User: The target is a response regulator with a CheY-like receiver domain and a winged-helix DNA-binding domain, from Cyanobacteriota.

Target sequence: MSQILIVEDSKLEADKLKKCLEGQGFSILVVTSGEEAEIRLKTFKPNLIVLDVILPGESGFELCRKLKTEPATQSIPIVIYSTKDKQIDRTWGDMSGADAYLSKTVDEPTLLQTVNRLLG

Starting nanobody, numbered sequentially along its chain: EVQVVESGGGLVQPGGSLRLSCAASGFTFSSGYQDMAWYRQAPGNQHERVAIIFSNGVTNYPDSVKGRFTISRDNAKNTGYLQMNSLKSEDTAVYYCARGIFGYGGDYISVYWGQGTQVTVSS

Predicted complex (target, then binder):
């Protein structure tokens, strides 16, 4: 069973994502900040991370870059999932090492296709 | 004024090699505050990252080029490189260098792009 870490500070958005992904048989852990994610990742290695860039404290861009520059977490696929969907935001996500960048406006089939492709 | 300029593209046969260069000028930041990446775009395709080197020296490559492409940099010359070996026809594209600048606290400040250099792999 593939394990997914969701980094999302909005309870509404996190619950929506969790329901969607659990419906596909994934095991879900939700954290609400980059700092909490870093703590959990010391003892938990998910198969994929879904990450909002709008977070309290450090941004999701900063978190993504940190995880991609550390050997322990570098190999974990990261999907940025955010309302920030302008070209500059997508460039920042990609430069931070994200494996995919999705707008929160995409439909559930698109989200699931992306997740399944990266879990592959 | 910040300038990023790619060079080293050209026509090469399948199996051949090319080394691309990414020279930058007008920066006052040390390499410790920038990441560098190489992207490519073939006609009709989306922009694809083919290599990145982070400020701490860690590199990452997609599977399509892993083992064939190597990113590196010479901080003293403010120049980055992409060594491309075992080239295939599907590597034909315009290659772009990007330099991402970030500040304390990890916030991104800017990304600077070059105008691109053409790589054509054809017999």
């Amino acid at each position: 069973m593939s394990q997914i870490l969701i980094v999302e500070d909005s309870k509404l958005e996190a619950d929506k994502l969790k329901k969607c992904l659990e419906g596909q048989g994934f095991s879900i852990l939700v954290v609400t900040s980059g700092e909490e994610a870093e703590i959990r990742l010391k003892t938990f290695k998910p198969n994929l991370i879904v990450l909002d860039v709008i977070l309290p404290g450090e941004s999701g861009f900063e978190l993504c870059r940190k995880l991609k520059t550390e050997p322990a977490t570098q190999s974990i696929p990261i999907v940025i999932y955010s309302t920030k969907d302008k070209q500059i935001d997508r460039t920042w996500g990609d430069m931070s090492g994200a494996d995919a960048y999705l707008s929160k406006t995409v439909d559930e089939p698109t989200l699931l296709q992306t997740v399944n492709r990266l879990l592959g | 004024e910040v300038q990023v300029v790619e060079s080293g593209g050209g026509l090469v046969q399948p199996g051949g090699s090319l080394r691309l260069s990414c020279a930058a000028s007008g920066f006052t930041f040390s390499s410790g505050y920038q990441d560098m990446a190489w992207y490519r775009q073939a006609p009709g395709n989306q922009h694809e990252r083919v290599a990145i080197i982070f400020s701490n020296g860690v590199t990452n490559y997609p599977d399509s080029v892993k083992g064939r492409f190597t990113i590196s940099r010479d901080n003293a010359k403010n120049t980055g490189y992409l060594q491309m070996n075992s080239l295939k026809s599907e590597d034909t594209a315009v290659y772009y260098c990007a330099r991402g600048i970030f500040g304390y606290g990890g916030d991104y400040i800017s990304v600077y792009w070059g105008q691109g250099t053409q790589v054509t792999v054809s017999s």

Advisor: All structures and binding outcomes here are computed, not measured.

User: What does I52L/N60H/I109F do to the nanobody?

Advisor: Predicted affinity rises, and this variant becomes the parent. In CDR2, N60 only grazes target K68 and Q74, whereas H60 rests against both and hydrogen-bonds to the K68 backbone. In CDR3, I109 just reaches target W92, but the larger F109 ring covers W92 and M95. These gains plausibly outweigh L52's looser fit against target M95 and the lost backbone hydrogen bond from binder T59 to target Q74.

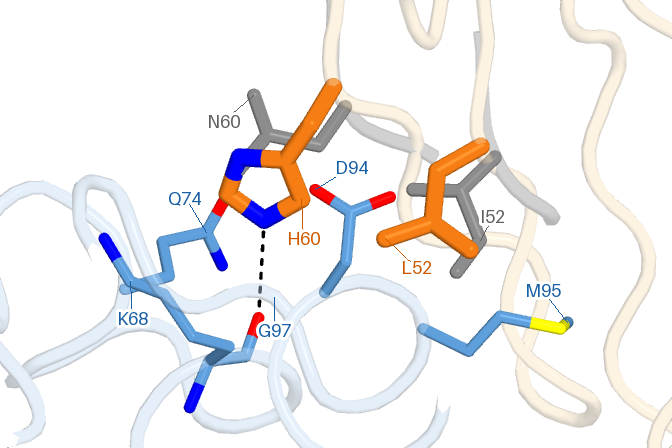
N60H and I52L near target K68, Q74 and M95, with old side chains gray, new ones orange and target residues blue. These views use one predicted model apiece and draw its polar contacts as dashes; the text counts only contacts that most of the models share.

User: How about D35E/A98I?

Advisor: The modelled interaction gets weaker, so the parent stays. In CDR1, E35 keeps the salt bridge to target R65. I98 presses closer to target M95 than alanine does, but binder Y39 loses that contact, so the extra bulk may merely displace a neighbour.

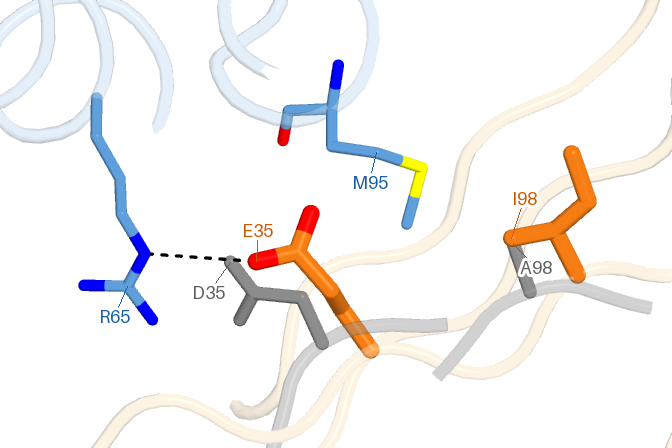
D35E and A98I beside target R65 and M95.

User: And L52D/F102V?

Advisor: Predicted affinity falls sharply, and no reliable bound arrangement emerges. In the parent, L52 lies near target D94 and M95, and F102 in CDR3 leans on target R65. An aspartate may be unwelcome beside an acid and a methionine, though its effect is not isolated.

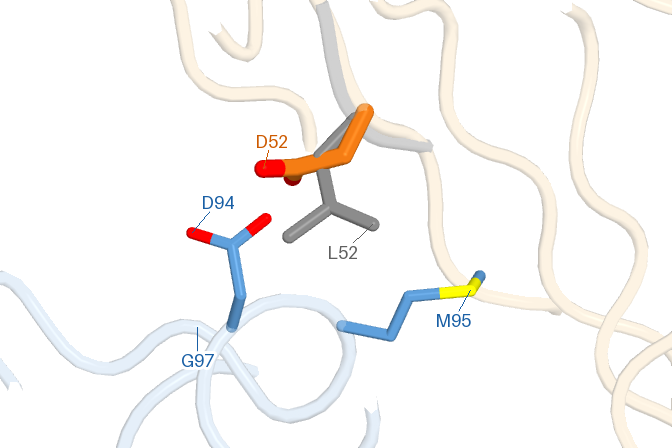
L52D overlaid on the parent's pose, near target D94, M95 and G97.

User: What happens with L52E/F102I/F109L?

Advisor: This is predicted to be very harmful, with the binding geometry left uncertain. Position 52 again brings an acid toward target D94, and position 109 gives up the ring covering target W92 and M95. Either could contribute.

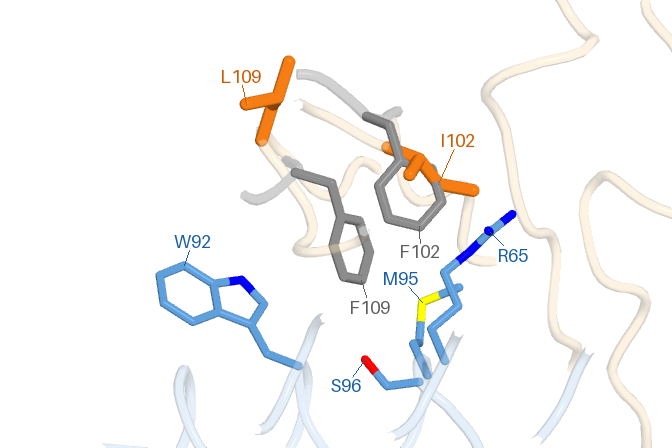
F109L and F102I overlaid on the parent's pose, near target R65, W92 and M95.

User: What about F54H/F102E?

Advisor: The modelled interaction gets much weaker. F54 in CDR2 lies against target R65, K68, T69 and S96, while histidine keeps only the last two. E102 hardly reaches target R65, despite its opposite charge. Removing both phenyl rings probably leaves the long stems of these basic residues poorly covered.

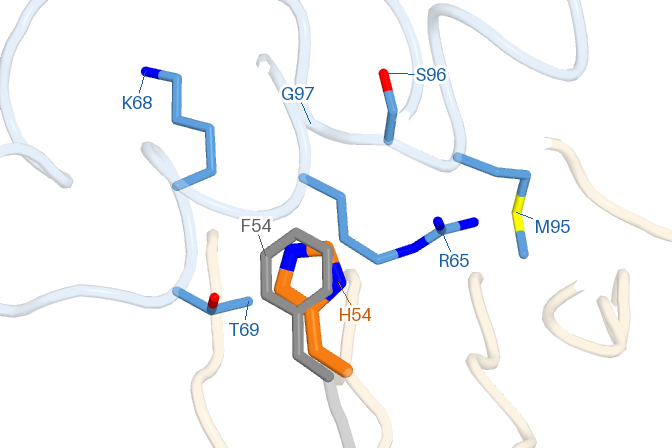
F54H among target R65, K68, T69 and S96.

User: How does D35Y/N56H/V58T fare?

Advisor: Predicted affinity drops steeply, and the variant cannot be placed reliably. In the parent, D35 pairs with target R65, N56 hydrogen-bonds to the backbone of target T69, and V58 sits against that threonine. Tyrosine cannot form the salt bridge, which is one plausible cause.

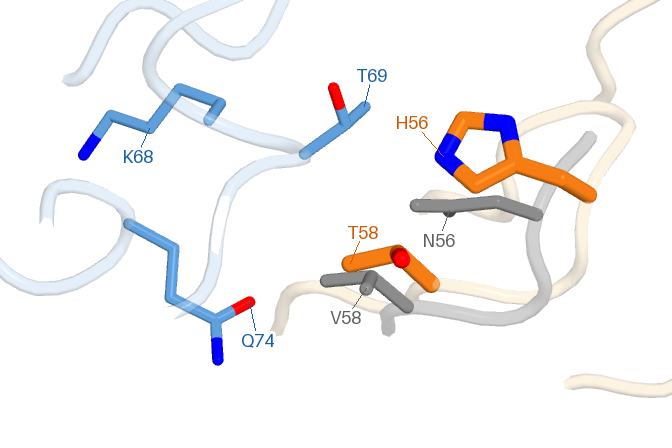
V58T and N56H near target K68, T69 and Q74.

User: What does Q34N/F102N do?

Advisor: It is predicted to be helpful, and both replacements enter the parent. Position 34 has no lasting target contact before or after. N102 gives up the contact with target R65, but binder Y33 now lies against that arginine. One aromatic ring seems to take over from another, so F102 itself is dispensable here.

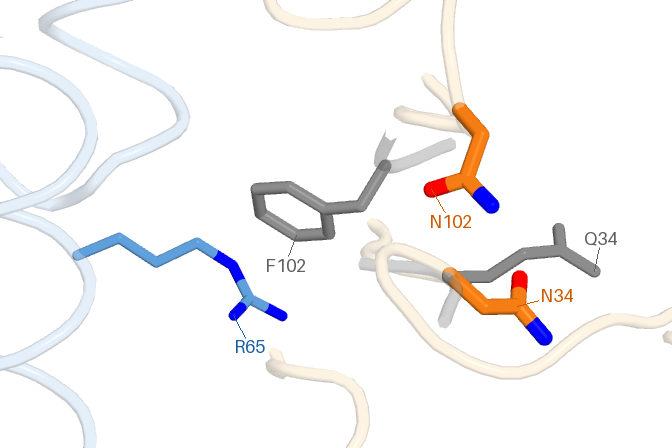
F102N and Q34N with target R65.

User: And V58L/Y108H?

Advisor: The modelled interaction weakens greatly. Y108 in CDR3 touches target F61, E62 and W92 and hydrogen-bonds to S96 and the F61 backbone, while histidine retains only W92. L58 keeps target T69 and adds Q74. The cost could come from the lost tyrosine contacts or from fitting a larger residue at 58.

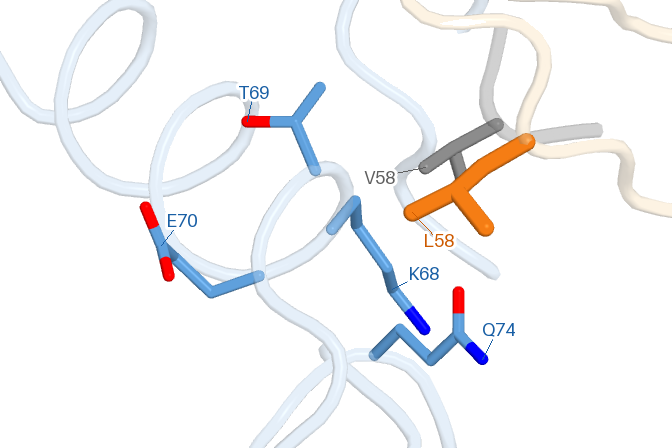
V58L near target K68, T69 and Q74.

User: What about V58S/H60N/Y108D?

Advisor: Predicted affinity falls. S58 trades packing against target T69 for a hydrogen bond to its backbone, but N60 and D108 keep none of the steady contacts of the rings they replace. Binder F109 also loses target M95. The new bond apparently cannot compensate.

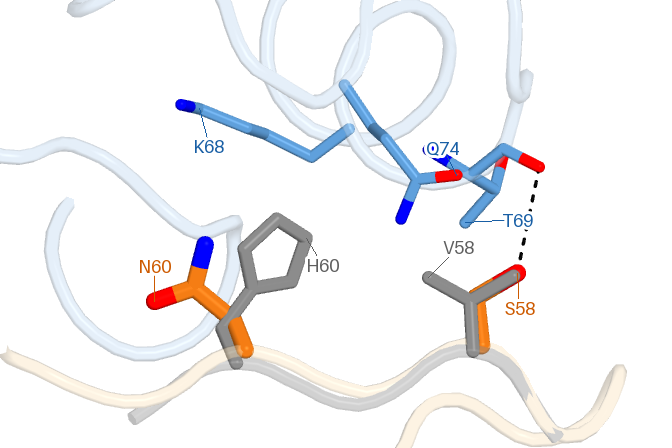
V58S and H60N beside target K68, T69 and Q74.

User: How does G106T/Y108H/S110E turn out?

Advisor: The modelled interaction gets stronger, making this the parent. Positions 106 and 110 have no steady hold on the target in either form, and H108 only brushes target W92, giving up the tyrosine's hydrogen bonds. However, binder F109 now also reaches target I88 and T91, so CDR3 may settle better along that helix. Y108H is evidently tolerable here, which casts some suspicion on V58L in the earlier pairing.

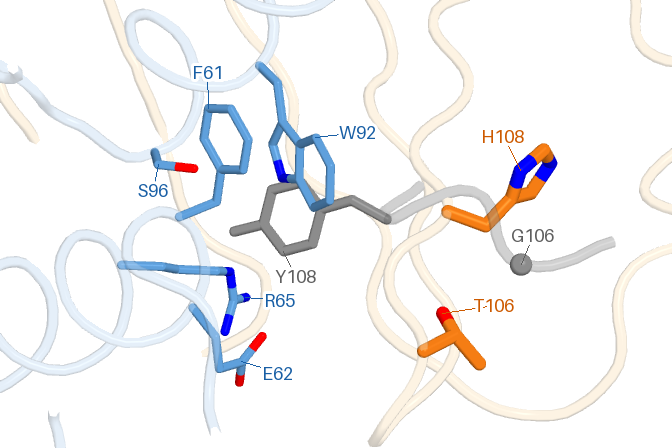
Y108H and G106T with target F61, E62, W92 and S96.

User: What happens with F54Y/S55K/N56R?

Advisor: Predicted affinity falls a long way, with no dependable pose. In the parent, F54 nestles against target R65 and K68, S55 hydrogen-bonds to R65, and N56 touches target T69. Long, positive side chains may be repelled by this basic patch, and the tyrosine hydroxyl may lack room.

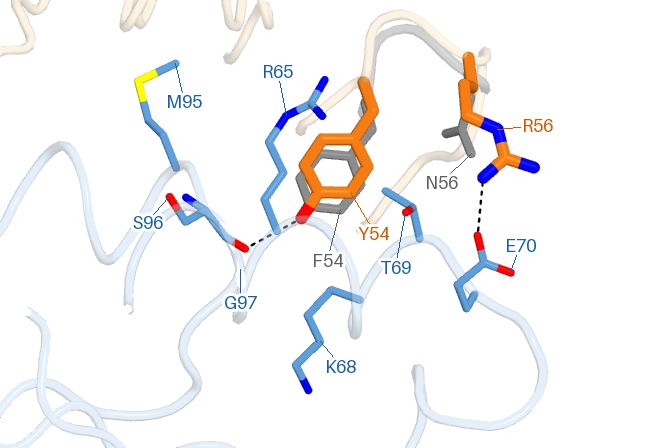
F54Y and N56R near target R65, K68 and T69.

User: And F54L/S55L/F109P?

Advisor: These replacements are predicted to be very harmful. L54 keeps only target K68, and L55 cannot make serine's hydrogen bond to target R65. P109 holds target W92 but loses I88, T91 and M95. New contacts elsewhere, such as binder A37 with target M95, seem a poor exchange for two broad aromatic surfaces.

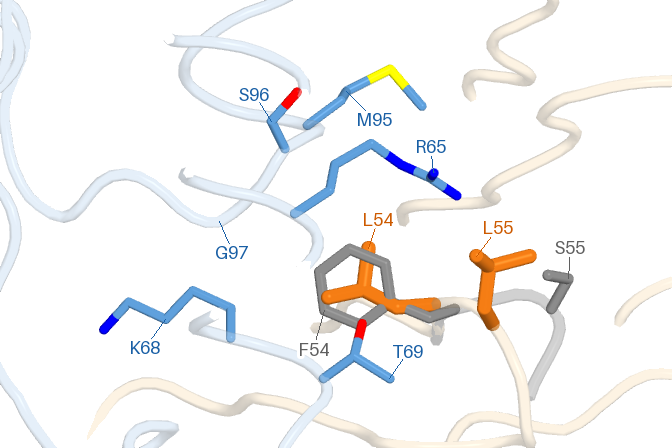
F54L and S55L among target R65, K68, T69 and S96.

User: What does Y33N/S55R/A98G do?

Advisor: The modelled interaction becomes far weaker. Target R65 loses both the Y33 ring and the S55 hydrogen bond, although binder N102 moves against it. G98 scarcely reaches target M95, which alanine contacts in this parent. The salt bridge from binder R49 to target D94 also goes, suggesting that the disturbance spreads across the interface.

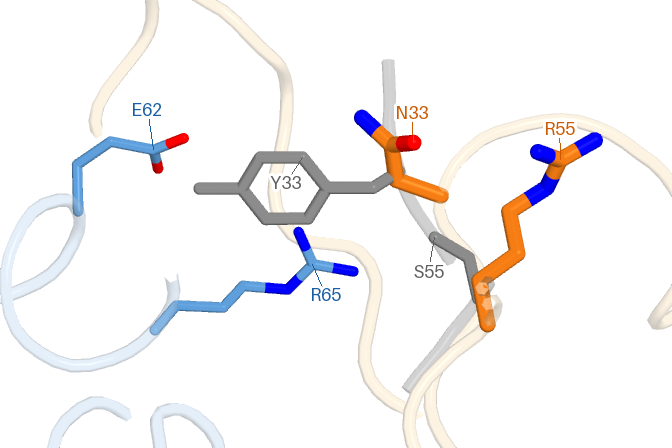
Y33N and S55R near target E62 and R65.

User: How about Y33A/N102I?

Advisor: Predicted affinity falls sharply. A33 largely withdraws from target R65, while position 102 goes from grazing target W92 to lying against R65. Binder F109 loses target T91 and M95, and binder D107 loses W92. Isoleucine appears to be an inadequate substitute for an aromatic ring beside the arginine.

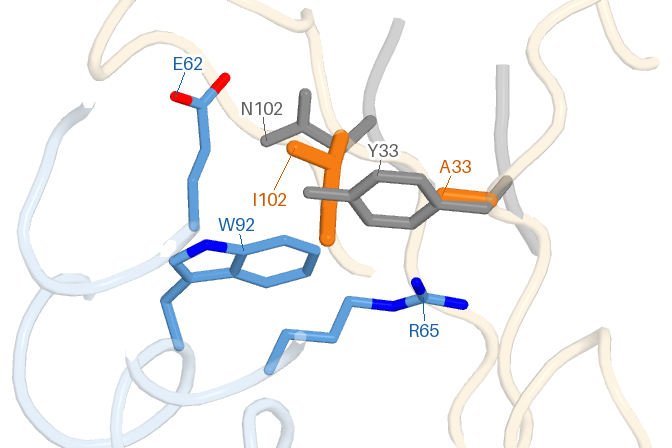
Y33A and N102I with target E62, R65 and W92.

User: What about L52I/H60N/G103S?

Advisor: This variant is predicted to be harmful. I52 touches target M95 as leucine does in this parent, and position 103 still has no steady contact. N60 loses histidine's packing and backbone hydrogen bond with target K68 and only skims Q74, the likeliest explanation. Binder F54 also slips off target K68.

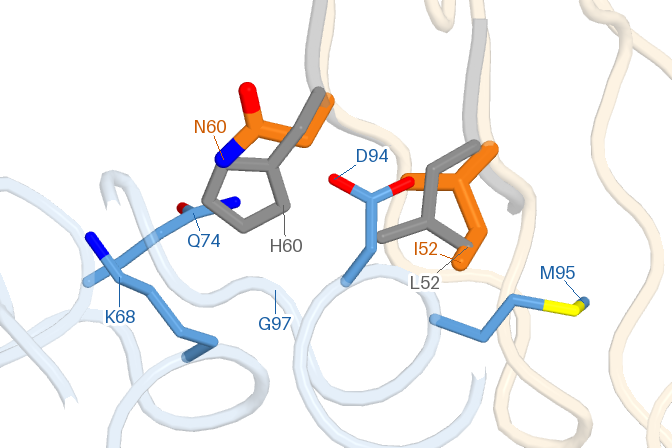
L52I and H60N near target K68, Q74 and M95.

User: And L52T/D107I/F109L?

Advisor: The modelled interaction gets much weaker, and there is no trustworthy pose to explain why. In the parent, L52 contacts target M95, D107 contacts target W92, and F109 spans target I88, T91, W92 and M95. Changing all three may undo the fit along that helix.

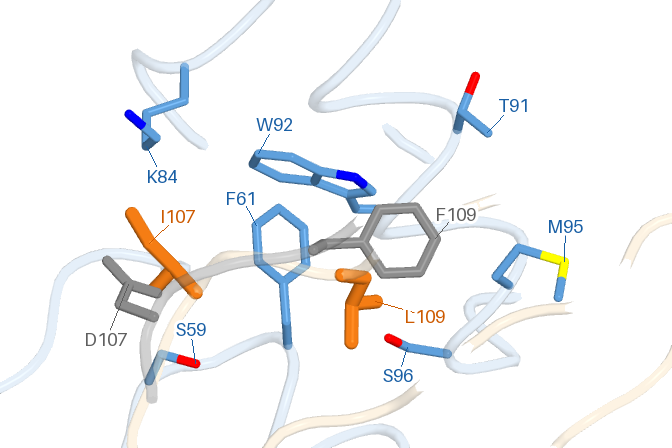
F109L and D107I near target T91, W92 and M95.

User: Which design comes out best overall?

Advisor: The one carrying Q34N/I52L/N60H/F102N/G106T/Y108H/I109F/S110E. Its predicted affinity is far above that of the starting nanobody, and its interface is modelled with confidence.

Final sequence: EVQVVESGGGLVQPGGSLRLSCAASGFTFSSGYNDMAWYRQAPGNQHERVALIFSNGVTHYPDSVKGRFTISRDNAKNTGYLQMNSLKSEDTAVYYCARGINGYGTDHFEVYWGQGTQVTVSS

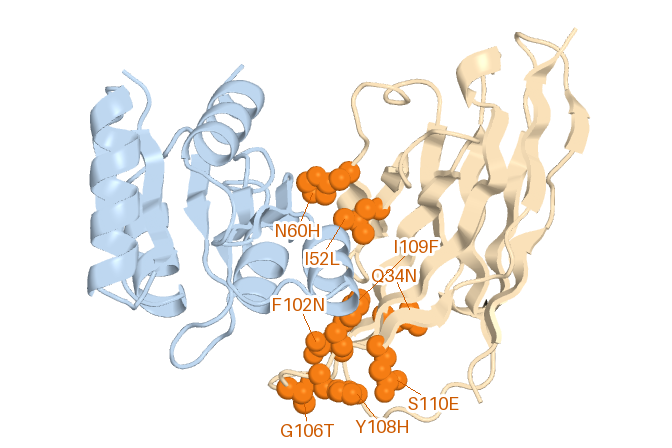
The final complex, with the target pale blue, the binder pale orange and side chains that differ from the start as orange spheres.

User: What does this target want from a binder?

Advisor: The predictions favor covering two helical patches. Around target R65, they favor an acid at binder position 35, a small hydrogen-bonding residue at 55, phenylalanine at 54 and another aromatic ring, here Y33. Nearby, binder H60 holds target K68 and Q74, while the compact N56 and V58 meet target T69.

Along target I88, T91, W92 and M95, they favor a broad aromatic side chain at binder position 109, supported by nonpolar L52, A98 and V111. Framework Y39 and R49 supply polar partners for target D94.

Variants fare worse when they put an acid at 52, add bulk or positive charge at 55, return H60 to asparagine, or remove the ring at 33, 54 or 109. Because the replacements always come in groups, each single-position preference remains an inference.